Scientist: The target is the DNA mismatch repair protein MutT from Bacillota, possibly one domain of it.
Target sequence: MDYVTQLREKVGHDVLILNGSVAFILNEQKEVLLQQRPDKTWGLPGGLMELGESFEETLIREVKEETNLTVNAYDFVDILSGKDFFVRLDNGDQYYSVTALYAITEFEGELKSDSDESLKLEYFPLNQVPEKMNKRWRQFLNIFIGNSLKKN
Starting binder: SSDDEDEDGLILIQYVLKNDDVPPELLLDALKAAFELKNLDLIEQVFQKLFIEIDKFNPDQKDEAVTFFEQWEKMLKEEDEEEKKKR

The predicted pose of the binder on its target:
Amino acid sequence: MDYVTQLREKVGHDVLILNGSVAFILNEQKEVLLQQRPDKTWGLPGGLMELGESFEETLIREVKEETNLTVNAYDFVDILSGKDFFVRLDNGDQYYSVTALYAITEFEGELKSDSDESLKLEYFPLNQVPEKMNKRWRQFLNIFIGNSLKKN
Amino acid sequence: SSDDEDEDGLILIQYVLKNDDVPPELLLDALKAAFELKNLDLIEQVFQKLFIEIDKFNPDQKDEAVTFFEQWEKMLKEEDEEEKKKR
């Protein structure tokens, strides 16, 4: 039983602060890897921190679980938090996310979706992402592009 | 007139967004035009195109792109502060 599930058994739908990591993964054509969720929205691979994990350990674990890719190198980009990072799930669960954004610079393996039939993985050109994107996409993209330009 | 300059800027932006292998100079000109129009959606689209082509930029052109990006960050921060101040 994961940390968030155990916590929800104790606190119900109360608003929480939850930590997580997300991965900006580009192929050689500079297309971004996105995953489709059961609600048909698309977003970056990633997920919530388990007890005792660093943001980096969360990143590596979630990318492996969701995409089958092994992360060999990454750069920290930014931490995103505050009132704009509020999430309300369909079951009534509520939280503010504190999300670490990473650029994956080395990875290996073959893409393989983690689970059920509605979960898809695809690379998209940055100017042709799906219409139903996660609300945070513009912020992630803006921050990623800026850091990439500044690194030279 | 300013209307003629806006129309010329839009034509340049449309050309840059629709074509591949656009020279870095033209991408930077399109970015400048998008900023003069104060159109956040166009600025974002030109930046996405510029990022795809960034390996073609020389160091001076990359420095110019960073300067525009910092201007974009300032615009986004100012817009967010204006939203917070509305009644």
């Amino acid at each position: 039983m994961d940390y968030v599930t155990q916590l929800r058994e104790k606190v119900g739908h109360d608003v929480l602060i939850l930590n997580g990591s997300v991965a900006f993964i580009l192929n050689e054509q500079k297309e971004v890897l996105l995953q489709q969720r059961p609600d048909k929205t698309w977003g970056l691979p990633g997920g919530l921190m388990e007890l005792g994990e660093s943001f980096e350990e969360t990143l590596i674990r979630e990318v492996k679980e969701e995409t089958n890719l092994t992360v060999n190198a990454y750069d920290f980009v930014d931490i995103l938090s505050g009132k704009d990072f509020f999430v309300r799930l369909d079951n009534g669960d509520q939280y503010y996310s504190v999300t670490a954004l990473y650029a994956i610079t080395e990875f290996e393996g073959e893409l393989k979706s983690d689970s059920d039939e509605s979960l898809k993985l695809e690379y998209f050109p940055l100017n042709q992402v799906p219409e139903k994107m996660n609300k945070r996409w513009r912020q992630f993209l803006n921050i990623f592009i800026g850091n990439s330009l500044k690194k030279n | 007139s300013s209307d003629d300059e806006d129309e010329d800027g839009l034509i340049l932006i449309q050309y840059v967004l629709k074509n591949d292998d656009v020279p870095p100079e033209l991408l930077l000109d399109a970015l400048k035009a998008a900023f003069e129009l104060k159109n956040l959606d166009l600025i974002e689209q030109v930046f996405q195109k510029l990022f795809i082509e960034i390996d073609k930029f020389n160091p001076d052109q990359k420095d110019e792109a960073v300067t525009f990006f910092e201007q974009w960050e300032k615009m986004l921060k100012e817009e967010d502060e204006e939203e917070k101040k509305k009644r």
Every structure and binding outcome discussed here comes from computer prediction, and none has been measured in a laboratory. The first round makes three substitutions in the binder's helix 4: arginine in place of Lys62, glutamic acid in place of Asp63 and leucine in place of Trp72. How does it fare?

Colleague: Predicted affinity is much higher, so this version becomes the incumbent. Arg62 packs against the target's Asn152, which Lys62 only grazes. Residue 63 has no steady contact before or after, and Leu72 gives up Trp72's packing on the target's Asn142. Elsewhere, the binder's Glu44 gains a hydrogen bond to Asn142, while Phe69 loses its packing on Ile145. Arginine's larger side chain may help at position 62, but the three changes arrive together and none can be credited alone.

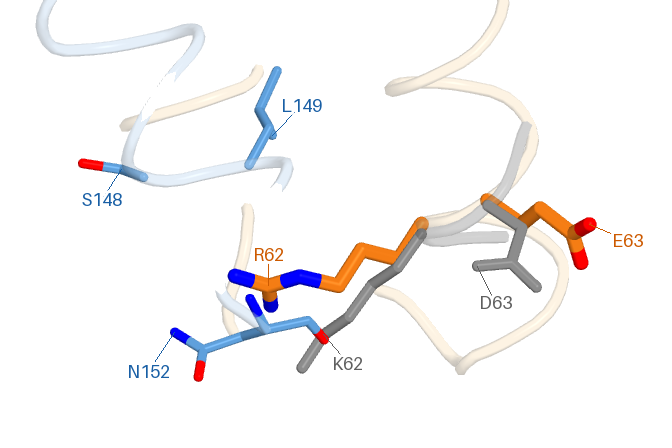
Close-up of arginine in place of Lys62 and glutamic acid in place of Asp63, with the old side chains gray, the new ones orange and the target's Ser148, Leu149 and Asn152 blue. Dashes in these pictures mark polar contacts in a single prediction; the discussion ignores those that don't recur across predictions.

Scientist: Next is a single substitution in helix 4: histidine in place of Phe69.

Colleague: It outperforms the incumbent in silico and takes its place. Phe69 packs on the target's Asn142, Gly146 and Leu149. His69 keeps all three and adds hydrogen bonds to Asn142, both to its side chain and to its backbone. The likely reason is that histidine is aromatic and polar at once. The gain outweighs some losses nearby: Glu44 drops its hydrogen bond to Asn142, and Glu73 its salt bridge with the target's Lys150.

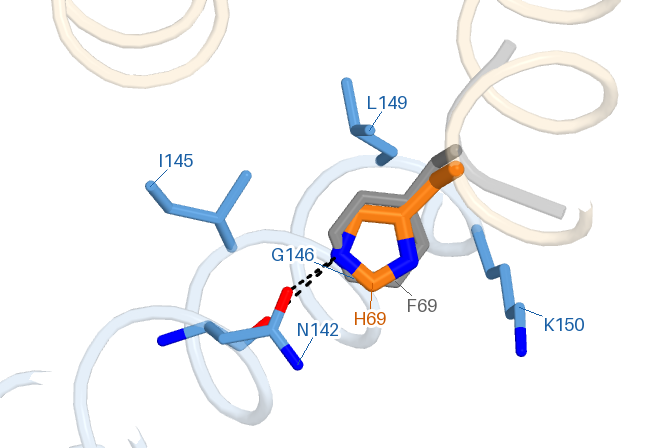
Close-up of histidine in place of Phe69, with the target's Asn142, Ile145, Gly146, Leu149 and Lys150.

Scientist: Now helix 3. What does leucine in place of Ile43 do?

Colleague: It is predicted to bind worse, so the incumbent stays. Neither side chain has a steady contact with the target, and no other contact changes. The interface doesn't explain this result.

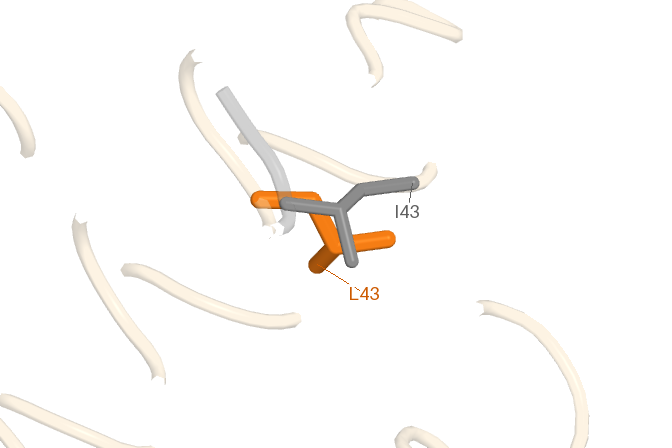
Close-up of leucine in place of Ile43, where no target residue is close enough to be drawn.

Scientist: The following round has two substitutions in helix 3: glutamine in place of Glu44 and methionine in place of Leu50.

Colleague: The pair is less likely to bind, by the model, and is set aside. Glu44 forms a salt bridge with the target's Arg138, and Gln44 has no steady contact at all. Glutamine is neutral, which probably accounts for the lost bridge. Leu50 only brushes the target's Leu149, and Met50 doesn't hold even that. A new salt bridge between the binder's Lys84 and the target's Asp84 doesn't make up the difference.

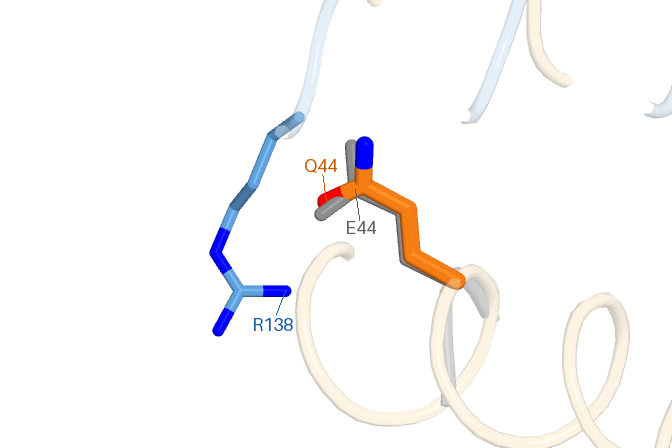
Close-up of glutamine in place of Glu44, with the target's Arg138.

Scientist: What about tyrosine in place of Glu44, together with asparagine in place of His69?

Colleague: This one is computed to be strongly unfavorable, and the incumbent holds. Tyr44 packs on the target's Asn127, Arg138 and Leu141, but the salt bridge with Arg138 is gone. Asn69 keeps both hydrogen bonds to Asn142 and loses the packing on Asn142, Gly146 and Leu149, perhaps because asparagine is small and has no ring. The binder's Asp55 also loses its salt bridge with the target's Lys30. The two substitutions can't be separated here.

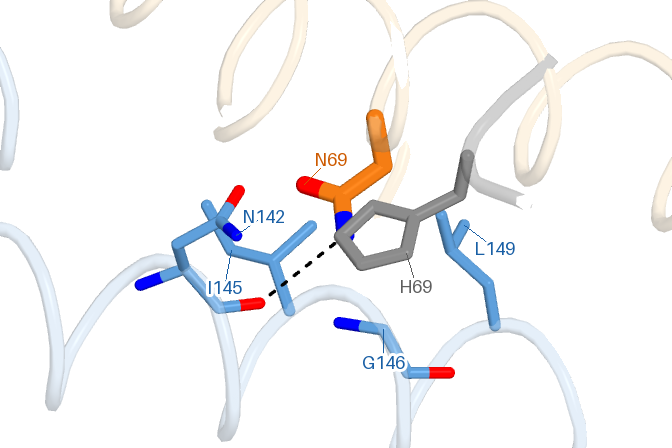
Close-up of asparagine in place of His69, with the target's Asn142, Ile145, Gly146 and Leu149.

Scientist: Another pair: lysine in place of Glu44 and aspartic acid in place of Glu73 in helix 4.

Colleague: Predicted affinity is far lower, so nothing is carried forward. The binder shifts on the target. Lys44 packs on the target's Asn127 instead of pairing with Arg138; both are positively charged, so repulsion is a plausible cause. Asp73 picks up a hydrogen bond to Asn142, where Glu73 has no steady contact. Meanwhile Phe51 loses its packing on the target's Leu26 and Phe144. How much each substitution contributes is unknown.

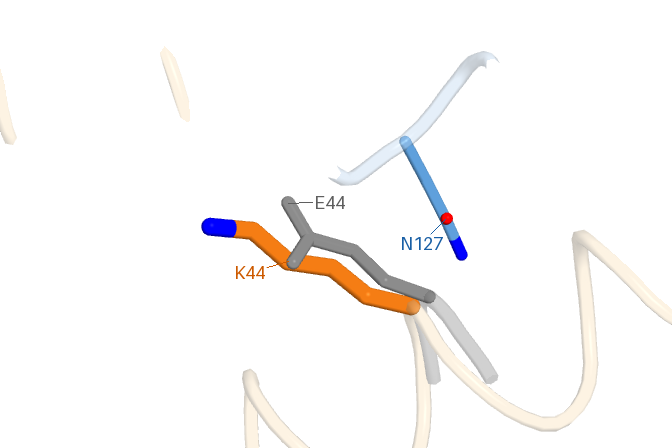
Close-up of lysine in place of Glu44, with the old binder laid onto the new pose and the target's Asn127 drawn.

Scientist: Three substitutions in helix 4 now: glutamic acid in place of Leu72, lysine in place of Glu73 and histidine in place of Leu76.

Colleague: In silico it underperforms the incumbent by a wide margin, and the incumbent remains. The model doesn't settle on a trustworthy bound arrangement, so the new side chains' contacts can't be read. In the incumbent, Leu72 and Leu76 only graze the target's Asn142, and Glu73 has no steady contact. Those weak contacts don't explain so large a drop.

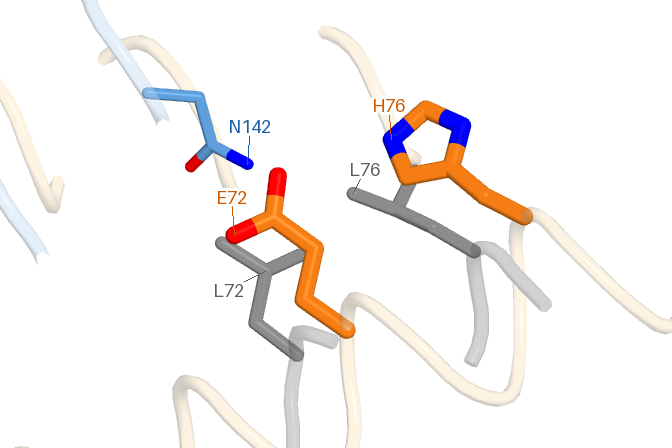
Close-up of histidine in place of Leu76 and glutamic acid in place of Leu72, with the target's Asn142.

Scientist: How does isoleucine in place of Phe51 in helix 3 do, alongside tryptophan in place of Glu73?

Colleague: It is predicted to bind much worse, and the incumbent is unchanged. Phe51 packs on the target's Leu26, Leu126, Phe144, Ile145 and Ser148. Ile51 keeps Ile145 and Ser148 and reaches Leu149, but loses the other three. Isoleucine is smaller and not aromatic, so it probably fills this greasy patch less well. Trp73 does pack on the target's Asn142 and Ile143, yet the pair as a whole still loses.

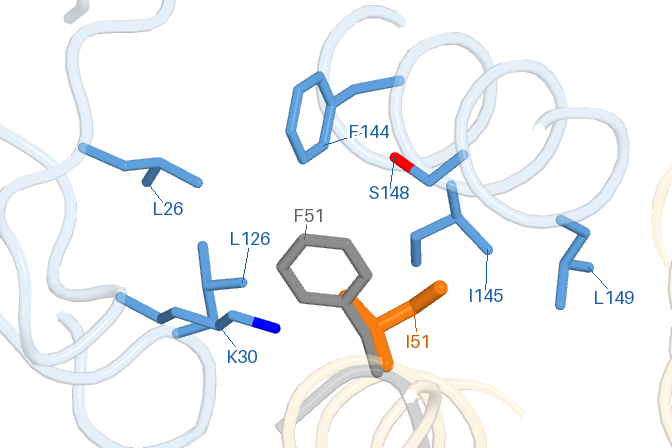
Close-up of isoleucine in place of Phe51, with the target's Leu26, Lys30, Leu126, Phe144, Ile145, Ser148 and Leu149.

Scientist: Next, one substitution in helix 4: tryptophan in place of Ala65.

Colleague: The model makes it far less likely to bind, and it is dropped. Ala65 packs on the target's Leu149, and so does Trp65, so the listed contacts don't show the problem. Tryptophan is much bulkier than alanine, and lack of room is a reasonable guess.

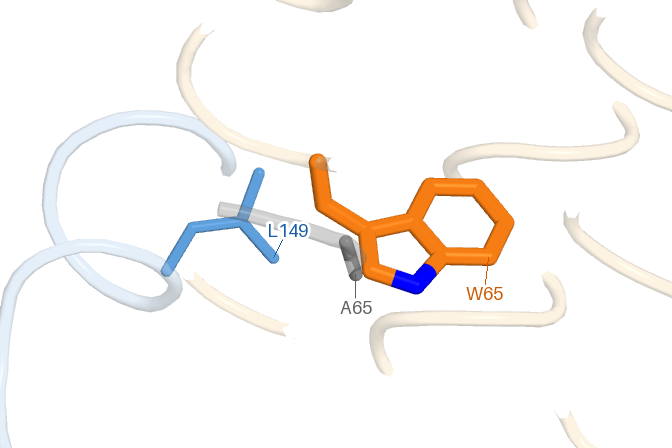
Close-up of tryptophan in place of Ala65, with the target's Leu149.

Scientist: And methionine in place of Glu44, on its own?

Colleague: It is computed to be unfavorable, so the incumbent keeps Glu44. Met44 still packs on the target's Arg138 but, having no charge, can't form the salt bridge. That loss is the likeliest reason. Arg62 also trades its hydrogen bond to the backbone of the target's Lys151 for packing on Asn152.

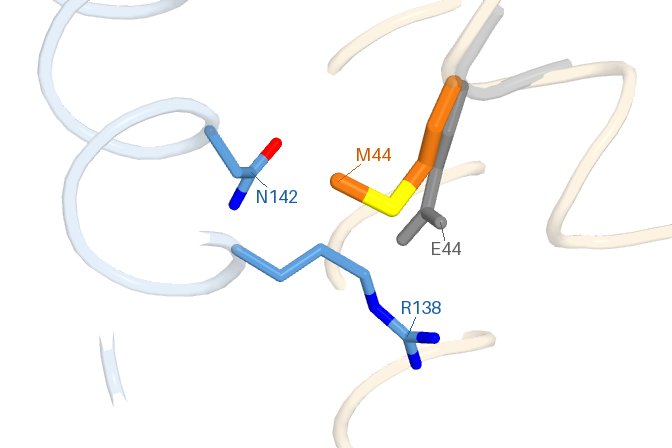
Close-up of methionine in place of Glu44, with the target's Arg138 and Asn142.

Scientist: The next pair is tryptophan in place of Leu50 in helix 3 and isoleucine in place of Val66 in helix 4.

Colleague: Predicted affinity drops sharply, and the pair is rejected. Trp50 packs on the target's Leu149, which Leu50 only touches lightly. Val66 packs on both Leu149 and Lys150, while Ile66 keeps only Leu149. Arg62 loses its hydrogen bond to the backbone of Lys151. These modest changes don't fully explain the size of the drop, or say which substitution matters more.

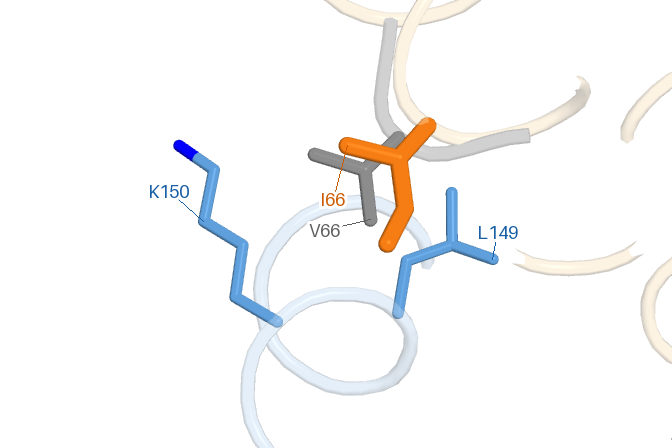
Close-up of isoleucine in place of Val66, with the target's Leu149 and Lys150.

Scientist: Back to helix 3, with leucine in place of Gln45 and leucine in place of Ile54.

Colleague: This pair is predicted to bind better and becomes the new incumbent. Ile54 packs on the target's Leu149; Leu54 keeps that and adds Ser148. Residue 45 has no steady contact either way. Phe47 now packs on the target's Ile145, and the backbone of Phe51 hydrogen-bonds to Lys30. Leucine's differently branched side chain may suit position 54, though the round doesn't isolate it.

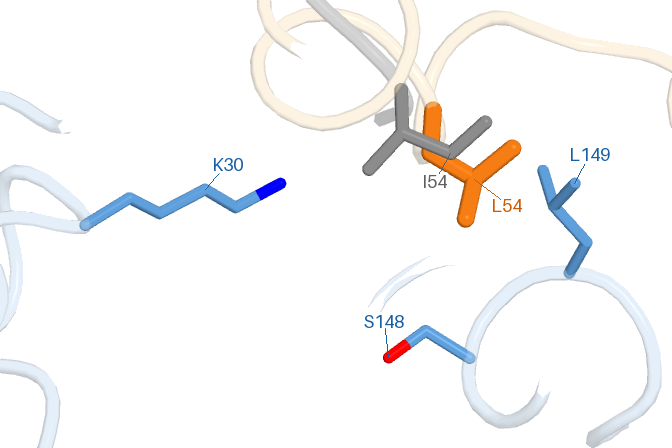
Close-up of leucine in place of Ile54, with the target's Lys30, Ser148 and Leu149.

Scientist: On that incumbent, three substitutions: tryptophan in place of Gln48, tryptophan in place of Ala65 and leucine in place of Val66.

Colleague: It falls far short of the incumbent in silico and is discarded. No reliable bound arrangement emerges, so the new contacts are unknown. In the incumbent, Gln48 packs on the target's Leu141, Ala65 on Leu149, and Val66 on Leu149 and Lys150. Two bulky tryptophans may be too much, and Trp65 already fares badly alone, but the other two remain unresolved.

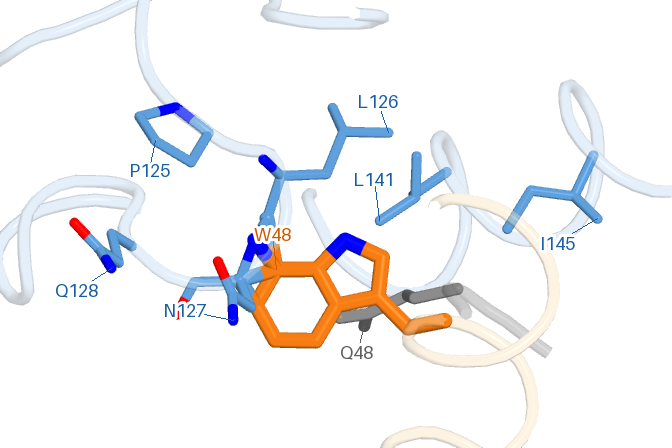
Close-up of tryptophan in place of Gln48, with the target's Pro125, Leu126, Asn127, Gln128, Leu141 and Ile145.

Scientist: What does phenylalanine in place of Leu54 do by itself?

Colleague: The model expects weaker binding, so Leu54 stays. Phe54 keeps Leu149 but loses Ser148. Phe47 loses Ile145, Ala65 loses Leu149, and Arg62 loses its hydrogen bond to the backbone of Lys151. The larger ring probably fits less well here and disturbs its neighbors.

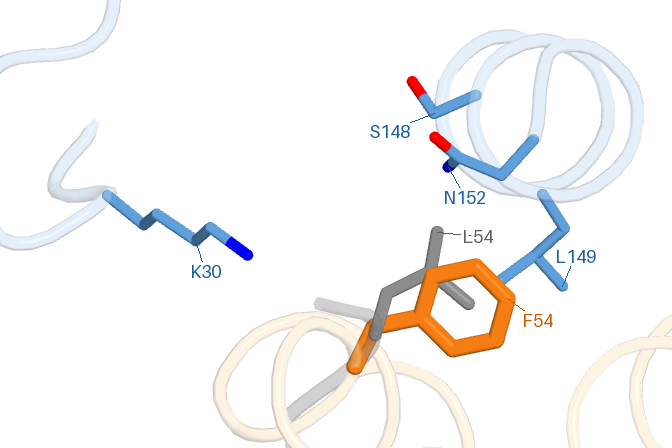
Close-up of phenylalanine in place of Leu54, with the target's Lys30, Ser148, Leu149 and Asn152.

Scientist: Three more in helix 3: aspartic acid in place of Glu44, tyrosine in place of Gln48 and lysine in place of Leu54.

Colleague: Together they are computed to be highly unfavorable, and the incumbent stands. Asp44 keeps the salt bridge with Arg138, but loses Glu44's packing on Arg138 and Asn142 and its hydrogen bond to Asn142, perhaps because it is shorter. Tyr48 packs on the target's Leu126 and Asn127 instead of Leu141. Lys54 keeps Leu149 and loses Ser148. Both the Phe51 backbone hydrogen bond and the Asp55 salt bridge to Lys30 disappear. No single substitution can be blamed.

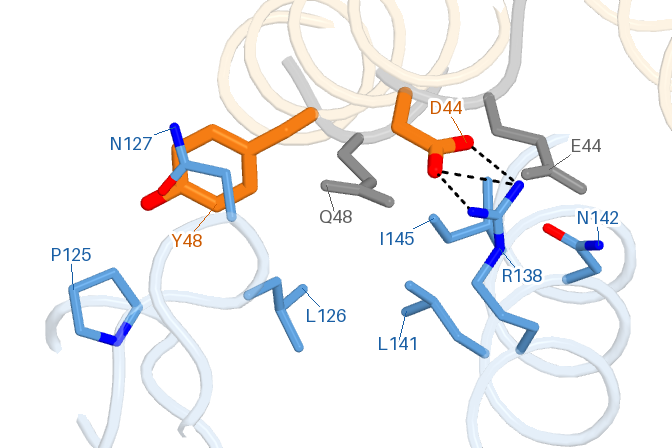
Close-up of tyrosine in place of Gln48 and aspartic acid in place of Glu44, with the target's Pro125, Leu126, Asn127, Arg138, Leu141, Asn142 and Ile145.

Scientist: And phenylalanine in place of His69, with arginine in place of Glu73?

Colleague: It is predicted to bind far worse, and the incumbent survives. Phe69 packs on Asn142, Gly146 and Leu149 but loses histidine's hydrogen bond to the backbone of Asn142, as expected of a nonpolar ring. Residue 73 has no steady contact either way. Glu70 gains a salt bridge with Lys150, while Phe47 loses Ile145 and Ala65 loses Leu149.

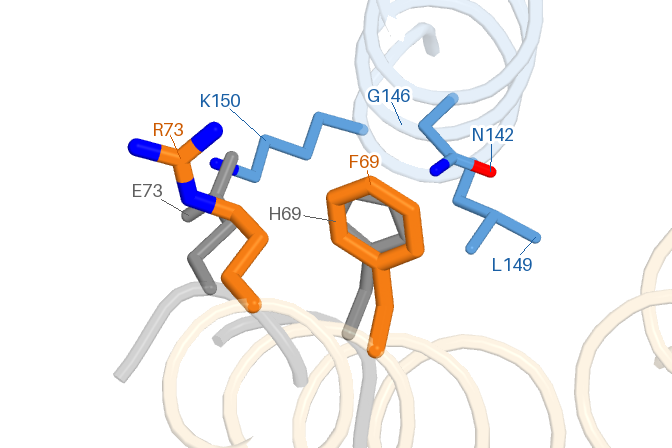
Close-up of phenylalanine in place of His69 and arginine in place of Glu73, with the target's Asn142, Gly146, Leu149 and Lys150.

Scientist: So which design is the overall best?

Colleague: The one carrying leucine at 45, 54 and 72, arginine at 62, glutamic acid at 63 and histidine at 69. Its predicted affinity is far higher than the starting design's, and its modelled interface is confident.
Best design: SSDDEDEDGLILIQYVLKNDDVPPELLLDALKAAFELKNLDLIELVFQKLFIELDKFNPDQREEAVTFHEQLEKMLKEEDEEEKKKR

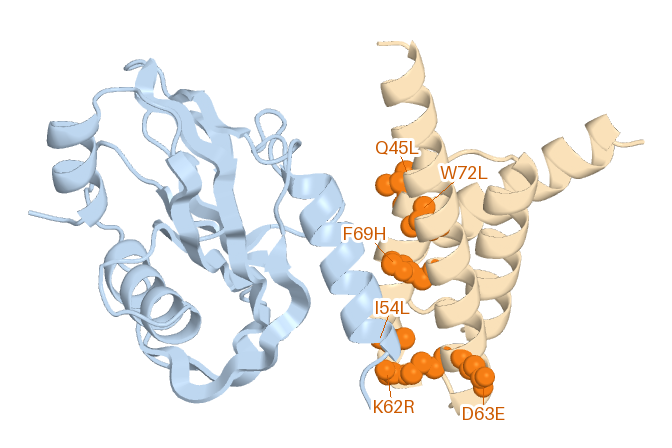
The whole final complex, with the target pale blue, the binder pale orange and the side chains that differ from the start shown as orange spheres.

Scientist: What does this target want from a binder?

Colleague: The predictions favor two binder helices lying against the target's helix from Arg138 to Lys150 and its nearby loops. Position 44 wants a glutamic acid for Arg138: neutral methionine alone does worse, and every round with glutamine, tyrosine, lysine or aspartic acid there also loses. Asp41 shares that salt bridge partner, and Asp55 pairs with Lys30, though neither is varied directly.

Position 51 appears to want a large aromatic for the greasy patch around Leu26, Leu126 and Phe144, though its one replacement comes with a second change. Position 69 wants a side chain that both packs and hydrogen-bonds near Asn142. Histidine beats phenylalanine in a direct swap, while asparagine is tried only in company.

Near Leu149, size needs care. Position 65 favors small alanine over tryptophan, and position 54 favors leucine over phenylalanine. Valine at 66 looks worth keeping, but both its replacements are tested in combination. Avoid losing the negative charge at 44 or crowding 65, and don't assume that residues without contacts are free to change: leucine at 43 touches nothing, yet is predicted to hurt.